Interviewer: A glutamate on a helix of our target, chorismate mutase, meets the very tip of a 77-residue minibinder.

The target is: MSVRAVRGAIQLERDDADEIQQATAELMSTIMERNGFTKDDFISAWFTSTPDLHADFPAHGARLMGFTDVPLMCSVEIDVTGAMPRVVRVMAHVESDKPRGEVQHVYLRGAEALRRDIAQ

The starting binder is: SLFARRIGSKMSFSEFMRRMVEVQKNAPKGMSMEEAIRRVARQMGLSVDSVMAYYRENPELFAYLDVKFEEYARRRQ

Predicted structure:
Amino acid sequence: MSVRAVRGAIQLERDDADEIQQATAELMSTIMERNGFTKDDFISAWFTSTPDLHADFPAHGARLMGFTDVPLMCSVEIDVTGAMPRVVRVMAHVESDKPRGEVQHVYLRGAEALRRDIAQ
Amino acid sequence: SLFARRIGSKMSFSEFMRRMVEVQKNAPKGMSMEEAIRRVARQMGLSVDSVMAYYRENPELFAYLDVKFEEYARRRQ
Repeated sequence: MSVRAVRGAIQLERDDADEIQQATAELMSTIMERNGFTKDDFISAWFTSTPDLHADFPAHGARLMGFTDVPLMCSVEIDVTGAMPRVVRVMAHVESDKPRGEVQHVYLRGAEALRRDIAQ
Repeated sequence: SLFARRIGSKMSFSEFMRRMVEVQKNAPKGMSMEEAIRRVARQMGLSVDSVMAYYRENPELFAYLDVKFEEYARRRQ
């Protein structure tokens, strides 16, 4: 069984605890759906929030959808001038034999502009 | 998307999930997850049976919504 990295991002409208939880759950479930991953495939997930999001931890949304046995970490995203506001990002590592170039990275709700990672 | 292919629709999984969240936020108290699935499927012109089968086959994808609808069910009257 190989290890693969998957990235994603989602832009929110407000710094709101319910929205942070829901958007994170949407991001994680979409990563799972597009790649055929199950929760048990995940080794770890690291979330960042842009500095304008501090009403709750993105990891809380992941816990609500059952990521209870997966190590999760949350941190603040680097506060670069002009960067896209209200974004939750994730970097996750999974056990998968999926070819590296076939892993689907996920960018939702305005975060599509961050898809540069795919092109690189 | 696997959802779009399984259901035979152009609607992506993330779009379907957003519609489910909208229904959950505006639902009458006590609406079940299955009732919400039927409503969203009908609104979007999707086969109710196909979407329901997808839900039953993919429980991890819907776990967040299941939690939210269970919270609503517990808040009776």

How do they fit together?

Designer: Every structure and binding effect here is computed, not measured. That glutamate, target E33, hydrogen-bonds to binder S1 and the backbone of L2 and F3. The binder's second helix lies along target Q22, E26, S29 and T30, while its fifth reaches target A25, M32, K39, L64 and M65. Each round makes replacements in the baseline, the best binder so far.

Interviewer: What is the impact of K25E+E60R+A63L+Y64H on binding strength?

Designer: Predicted strength decreases sharply, and no reliable pose emerges. In the baseline, binder E60 hydrogen-bonds to the backbone of target K39, and binder Y64 rests against target Q21, Q22, A25 and L64. An arginine near that lysine, or a smaller ring at 64, could hurt, but neither is isolated.

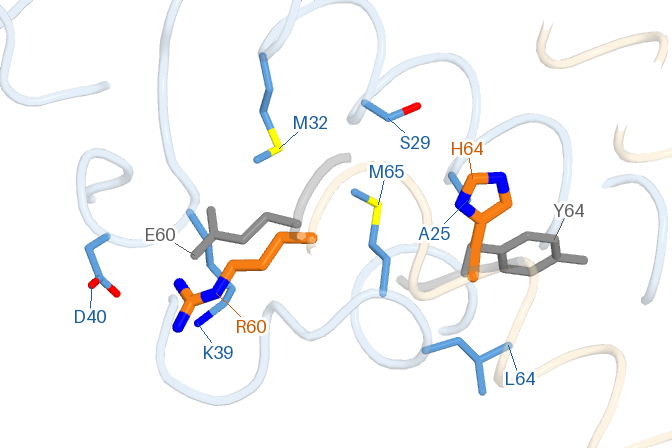
Y64H and E60R are laid onto the earlier pose near target A25, K39 and L64, with old side chains gray, new ones orange and target residues blue. Each close-up shows one of several predicted models, with close polar atoms joined by dashes; some don't hold up in repeat predictions, and the text doesn't count them.

Interviewer: What's the binding outcome of L2R+M17F?

Designer: A large predicted improvement, so both enter the baseline. Binder M17 only grazes target S29, whereas F17 covers target A25, E26 and S29, plausibly because small side chains there leave room for a ring. Binder R2 keeps its backbone bond to target E33, adds a hydrogen bond to that residue's backbone, and lies against target E33 and G36. Either replacement could contribute.

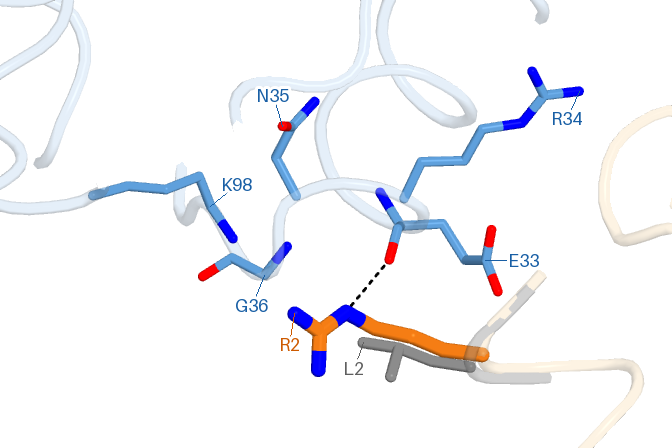
L2R is shown with target E33, G36 and K98.

Interviewer: How does binding shift, if at all, with L61N?

Designer: It shifts downward in the prediction. Binder L61 touches target M32 and E33, and its backbone bonds to target S29. Asparagine keeps only the E33 contact, so losing the nonpolar contact with methionine may be the cost in this baseline.

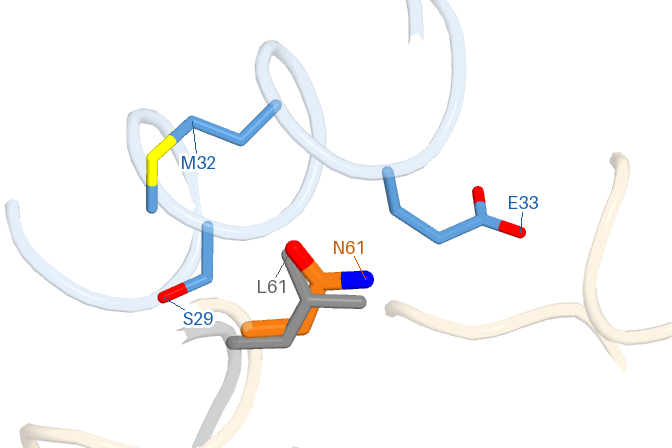
L61N is shown with target S29, M32 and E33.

Interviewer: How does Y54R+L61F alter recognition of the target?

Designer: Modelled recognition worsens. Binder R54 forms a salt bridge with target E33, which the tyrosine hardly reaches, and binder F61 still touches target M32 and E33. However, the backbone bonds from binder 61 to target S29 and binder R2 to target E33 disappear, perhaps outweighing the new charge pair.

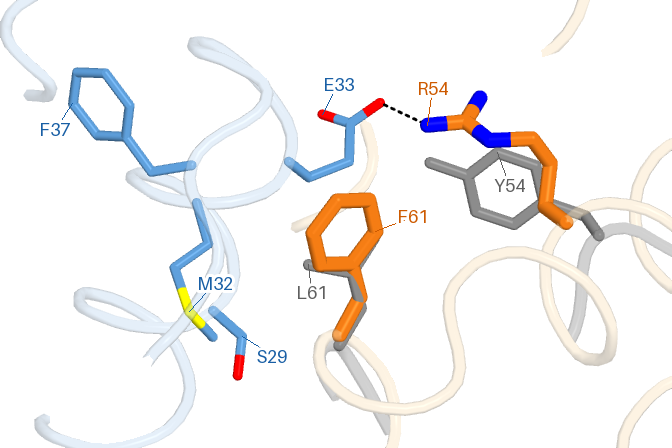
L61F and Y54R appear beside target S29, M32 and E33.

Interviewer: What does S1N+F13Y+E60Y+Y64N do to binding strength?

Designer: Computed strength falls steeply, with no dependable placement of the binder. Baseline F13 lies across target S29, T30 and E33, and baseline Y64 across target Q22, A25, L64 and M65. Asparagine probably cannot cover that second, largely nonpolar patch, though any of the replacements may share the blame.

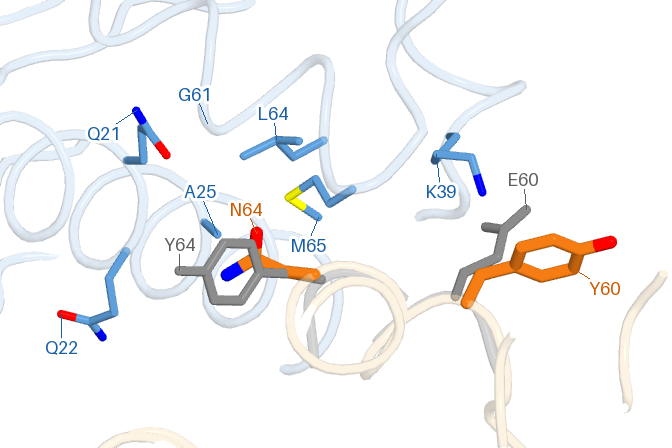
Y64N and E60Y are laid onto the earlier pose near target A25, K39, L64 and M65.

Interviewer: And the outcome of E60Y alone?

Designer: A reduction in predicted binding. Tyrosine still touches target M32 and T38, but loses the glutamate's salt bridge to target K39 and its bond to that backbone. Binder Y64 also leaves target M65, while binder Y54 gains a hydrogen bond to target E33. This suggests that position 60 benefits from a carboxylate.

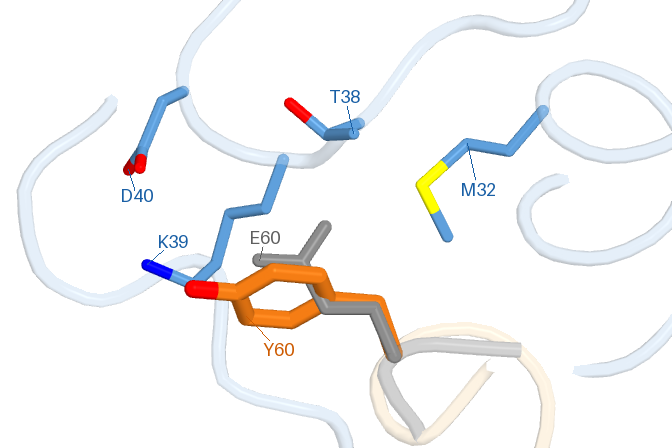
E60Y is shown with target M32, T38 and K39.

Interviewer: Does binding shift with Y54K+E60N?

Designer: It is predicted to shift downward. Neutral binder N60 keeps the glutamate's contacts except the salt bridge to target K39. Binder K54 pairs with target E33, which loses its bonds to binder S1 and the R2 backbone. As with arginine, a positive charge at 54 may compete with the binder's tip.

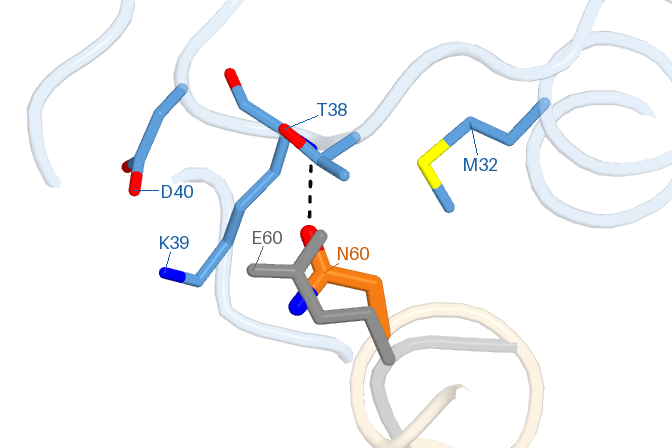
E60N appears beside target M32, T38 and K39.

Interviewer: How does R2M alter recognition?

Designer: Predicted recognition is essentially unchanged, and R2 stays. Methionine loses the bond to the backbone of target E33, but keeps its own backbone bond and the contacts with target E33 and G36. It also removes a positive charge near target K98, so the effects may cancel.

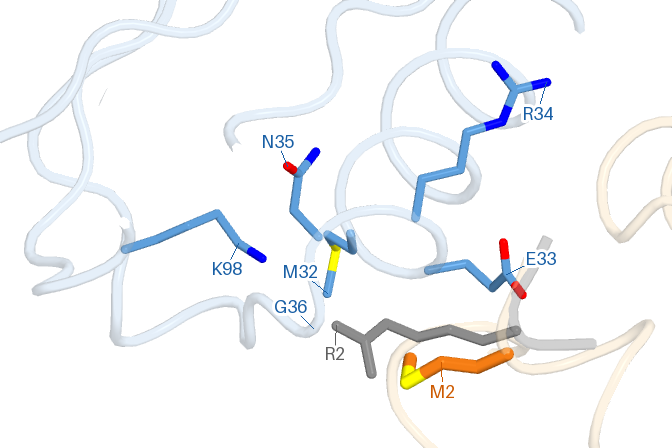
R2M is shown with target E33, G36 and K98.

Interviewer: What is the impact of F13N+R18H+Y64N+V67L?

Designer: Expected binding strength decreases greatly, and the pose is too uncertain to read. The binder gives up its rings at 13 and 64, along with the arginine that pairs with target E26. Baseline V67 only brushes target L64, so enlarging it probably offers little compensation.

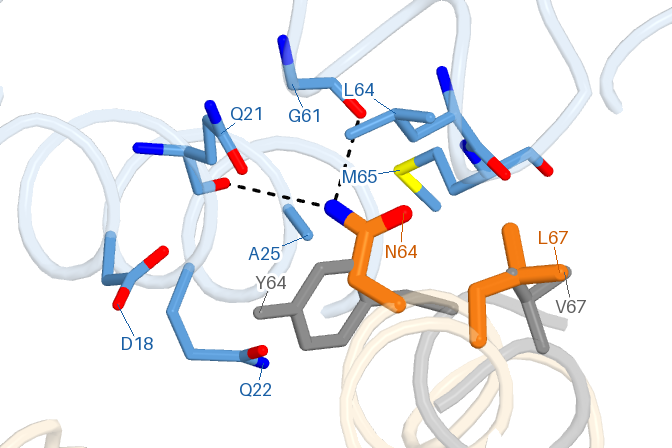
Y64N and V67L appear with target Q22, A25, L64 and M65.

Interviewer: What's the outcome of F13V+F17Y+E60Y+L61F?

Designer: A large predicted reduction, again without a trustworthy pose. E60Y is already unfavorable alone. Shrinking binder F13 and adding a hydroxyl to binder F17 may also disturb the fit around target S29, but their shares are unknown.

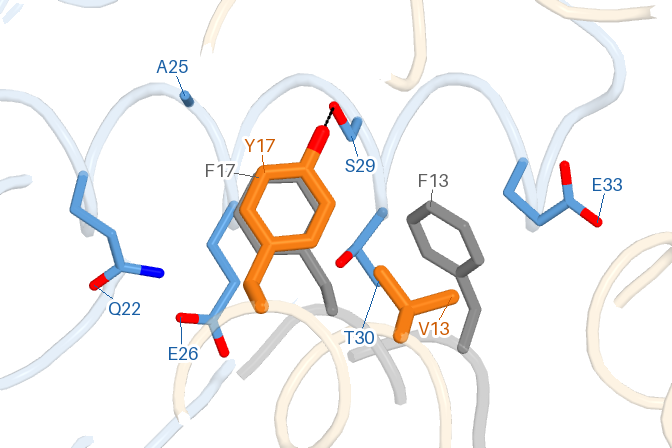
F17Y and F13V appear with target A25, E26, S29 and T30.

Interviewer: Which way, if any, does E35D+L61D shift binding?

Designer: Far downward, by the prediction. Binder 35 has no lasting target contact either way. Binder D61 loses target M32 and S29, keeping only E33, and binder F13 slips off target T30. Asparagine at 61 loses the same contacts at less cost, so repulsion between aspartate and target E33 is a reasonable suspect.

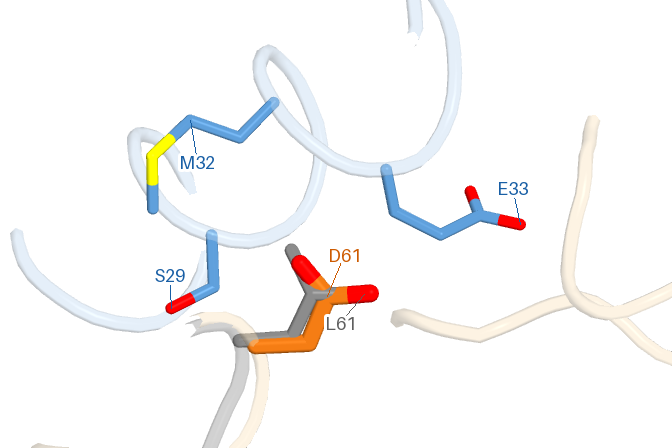
L61D is shown with target S29, M32 and E33.

Interviewer: How does V21M+V40A+E60D+L61N alter recognition?

Designer: Predicted recognition improves, and all four join the baseline. Binder D60 keeps the glutamate's contacts, including the salt bridge to target K39. Binder M21 touches target Q22 as valine does, position 40 has no steady target contact, and binder R2 gains a bond to the backbone of target R34. Yet binder N61, unfavorable alone, again loses target M32 and S29. The contacts don't settle why the combination wins.

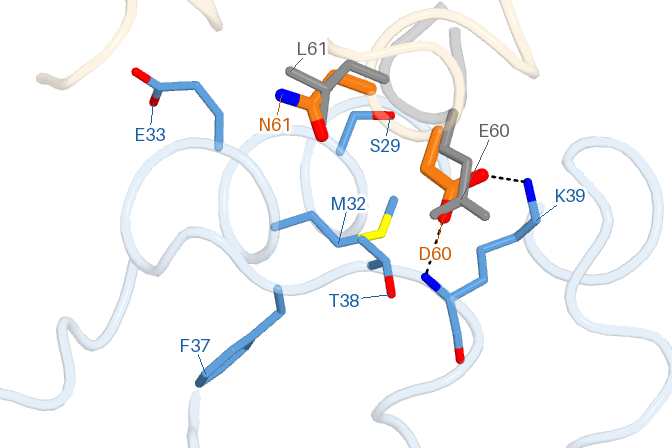
E60D and L61N appear beside target M32, E33, T38 and K39.

Interviewer: What does R5E+I7A+F17M+M21V do to binding strength?

Designer: Computed strength decreases sharply. Binder M17 lacks the ring's contact with target S29, and binder V21 scarcely reaches target Q22. Binder 5 and 7 make no steady target contact, but nearby R2 loses contacts with target E33, R34 and G36. Thinner packing may explain the drop, despite a new hydrogen bond from binder S14 to target E26.

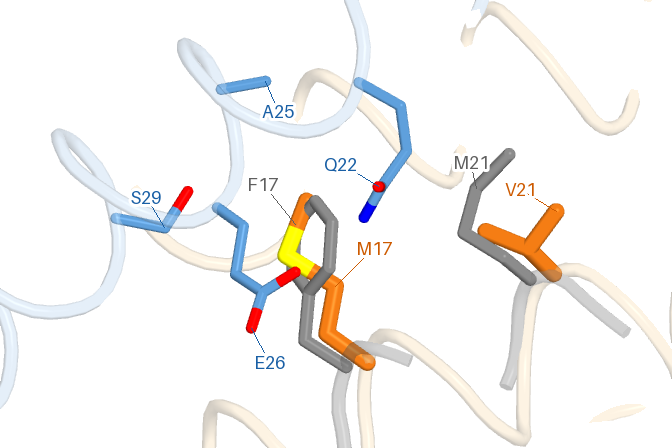
F17M and M21V appear with target Q22, A25, E26 and S29.

Interviewer: What's the binding outcome of V48P?

Designer: A predicted improvement, which becomes the baseline. Position 48, in the binder's fourth helix, has no steady target contact before or after, and binder R2 even loses its packing against target E33. Proline might restrain the local backbone, but the contacts don't explain the gain.

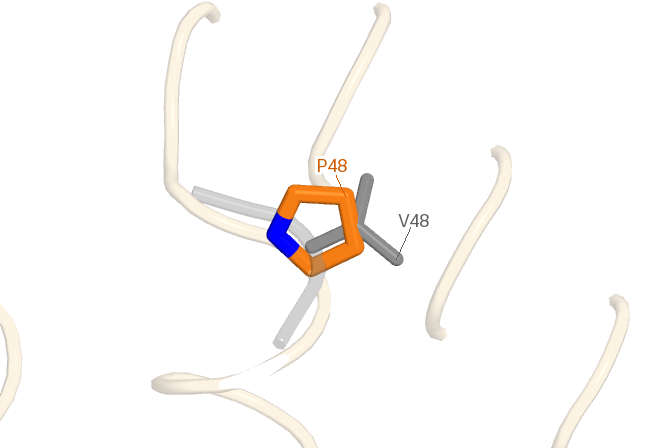
V48P is shown with no target residue close enough to draw.

Interviewer: How does binding shift, if at all, with R2F+F3I+F13H+S14E?

Designer: It shifts far downward in the prediction. Binder 2 and 3 lose their backbone bonds to target E33 and now only skim it. Binder H13 gains a hydrogen bond to target S29, and binder E14 a salt bridge to target R34, but these apparently cannot make up for the loosened tip.

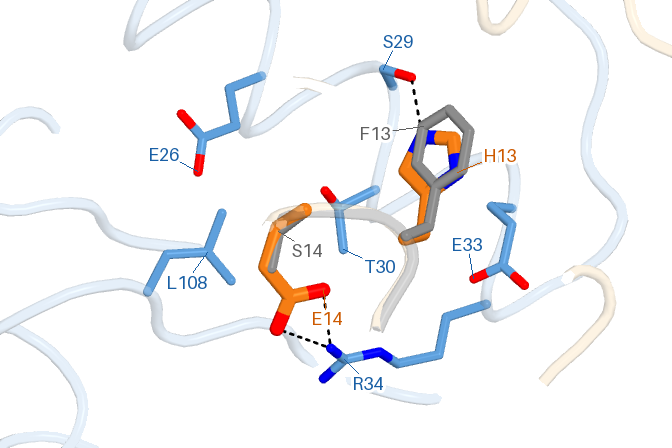
S14E and F13H appear with target E26, S29, T30 and R34.

Interviewer: How does F17K alter recognition?

Designer: Modelled recognition worsens greatly, leaving no credible pose. This single replacement removes the ring lying over target A25, E26 and S29. Lysine could in principle pair with that glutamate, but the patch seems to prefer a broad nonpolar face.

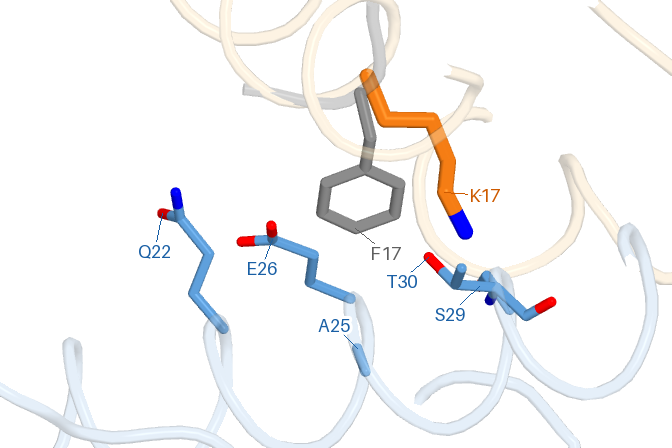
F17K is laid onto the earlier pose near target A25, E26 and S29.

Interviewer: Which design is best overall?

Designer: The one carrying L2R+M17F+V21M+V40A+V48P+E60D+L61N. It is predicted to bind far better than the start, with a confidently modelled interface.

Its sequence is: SRFARRIGSKMSFSEFFRRMMEVQKNAPKGMSMEEAIRRAARQMGLSPDSVMAYYRENPDNFAYLDVKFEEYARRRQ

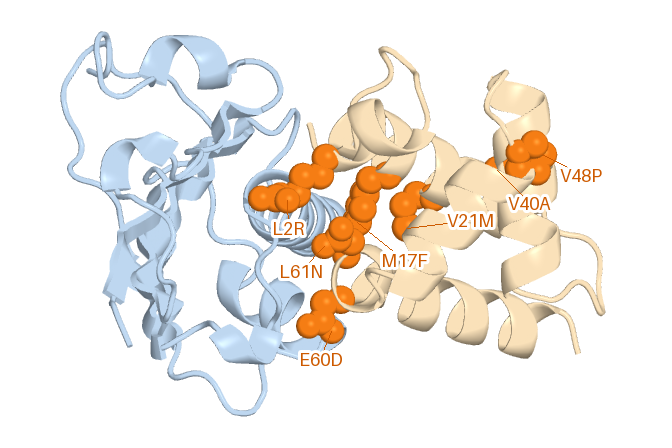
The final complex shows the target in pale blue and the binder in pale orange, with side chains that differ from the start as orange spheres.

Interviewer: So what does this target want from a binder?

Designer: The predictions favor a tip that holds target E33 through binder S1 and the backbone at 2 and 3, with arginine or methionine serving about equally at 2. They favor phenylalanine at binder 17 over target A25, E26 and S29, and an acidic side chain at binder 60 beside target K39. The best design also has binder F13 against target S29 and E33, binder R18 paired with target E26, binder M21 on target Q22, and binder Y64 against target L64 and M65, though none of these is varied alone. Away from the interface, proline is favored at binder 48.

The predictions disfavor lysine at binder 17 and tyrosine at 60, as well as combinations that put a positive charge at 54, put aspartate at 61, or replace F13 or Y64. Asparagine at 61 loses alone yet belongs to a winning combination, so it is best judged together with its neighbors.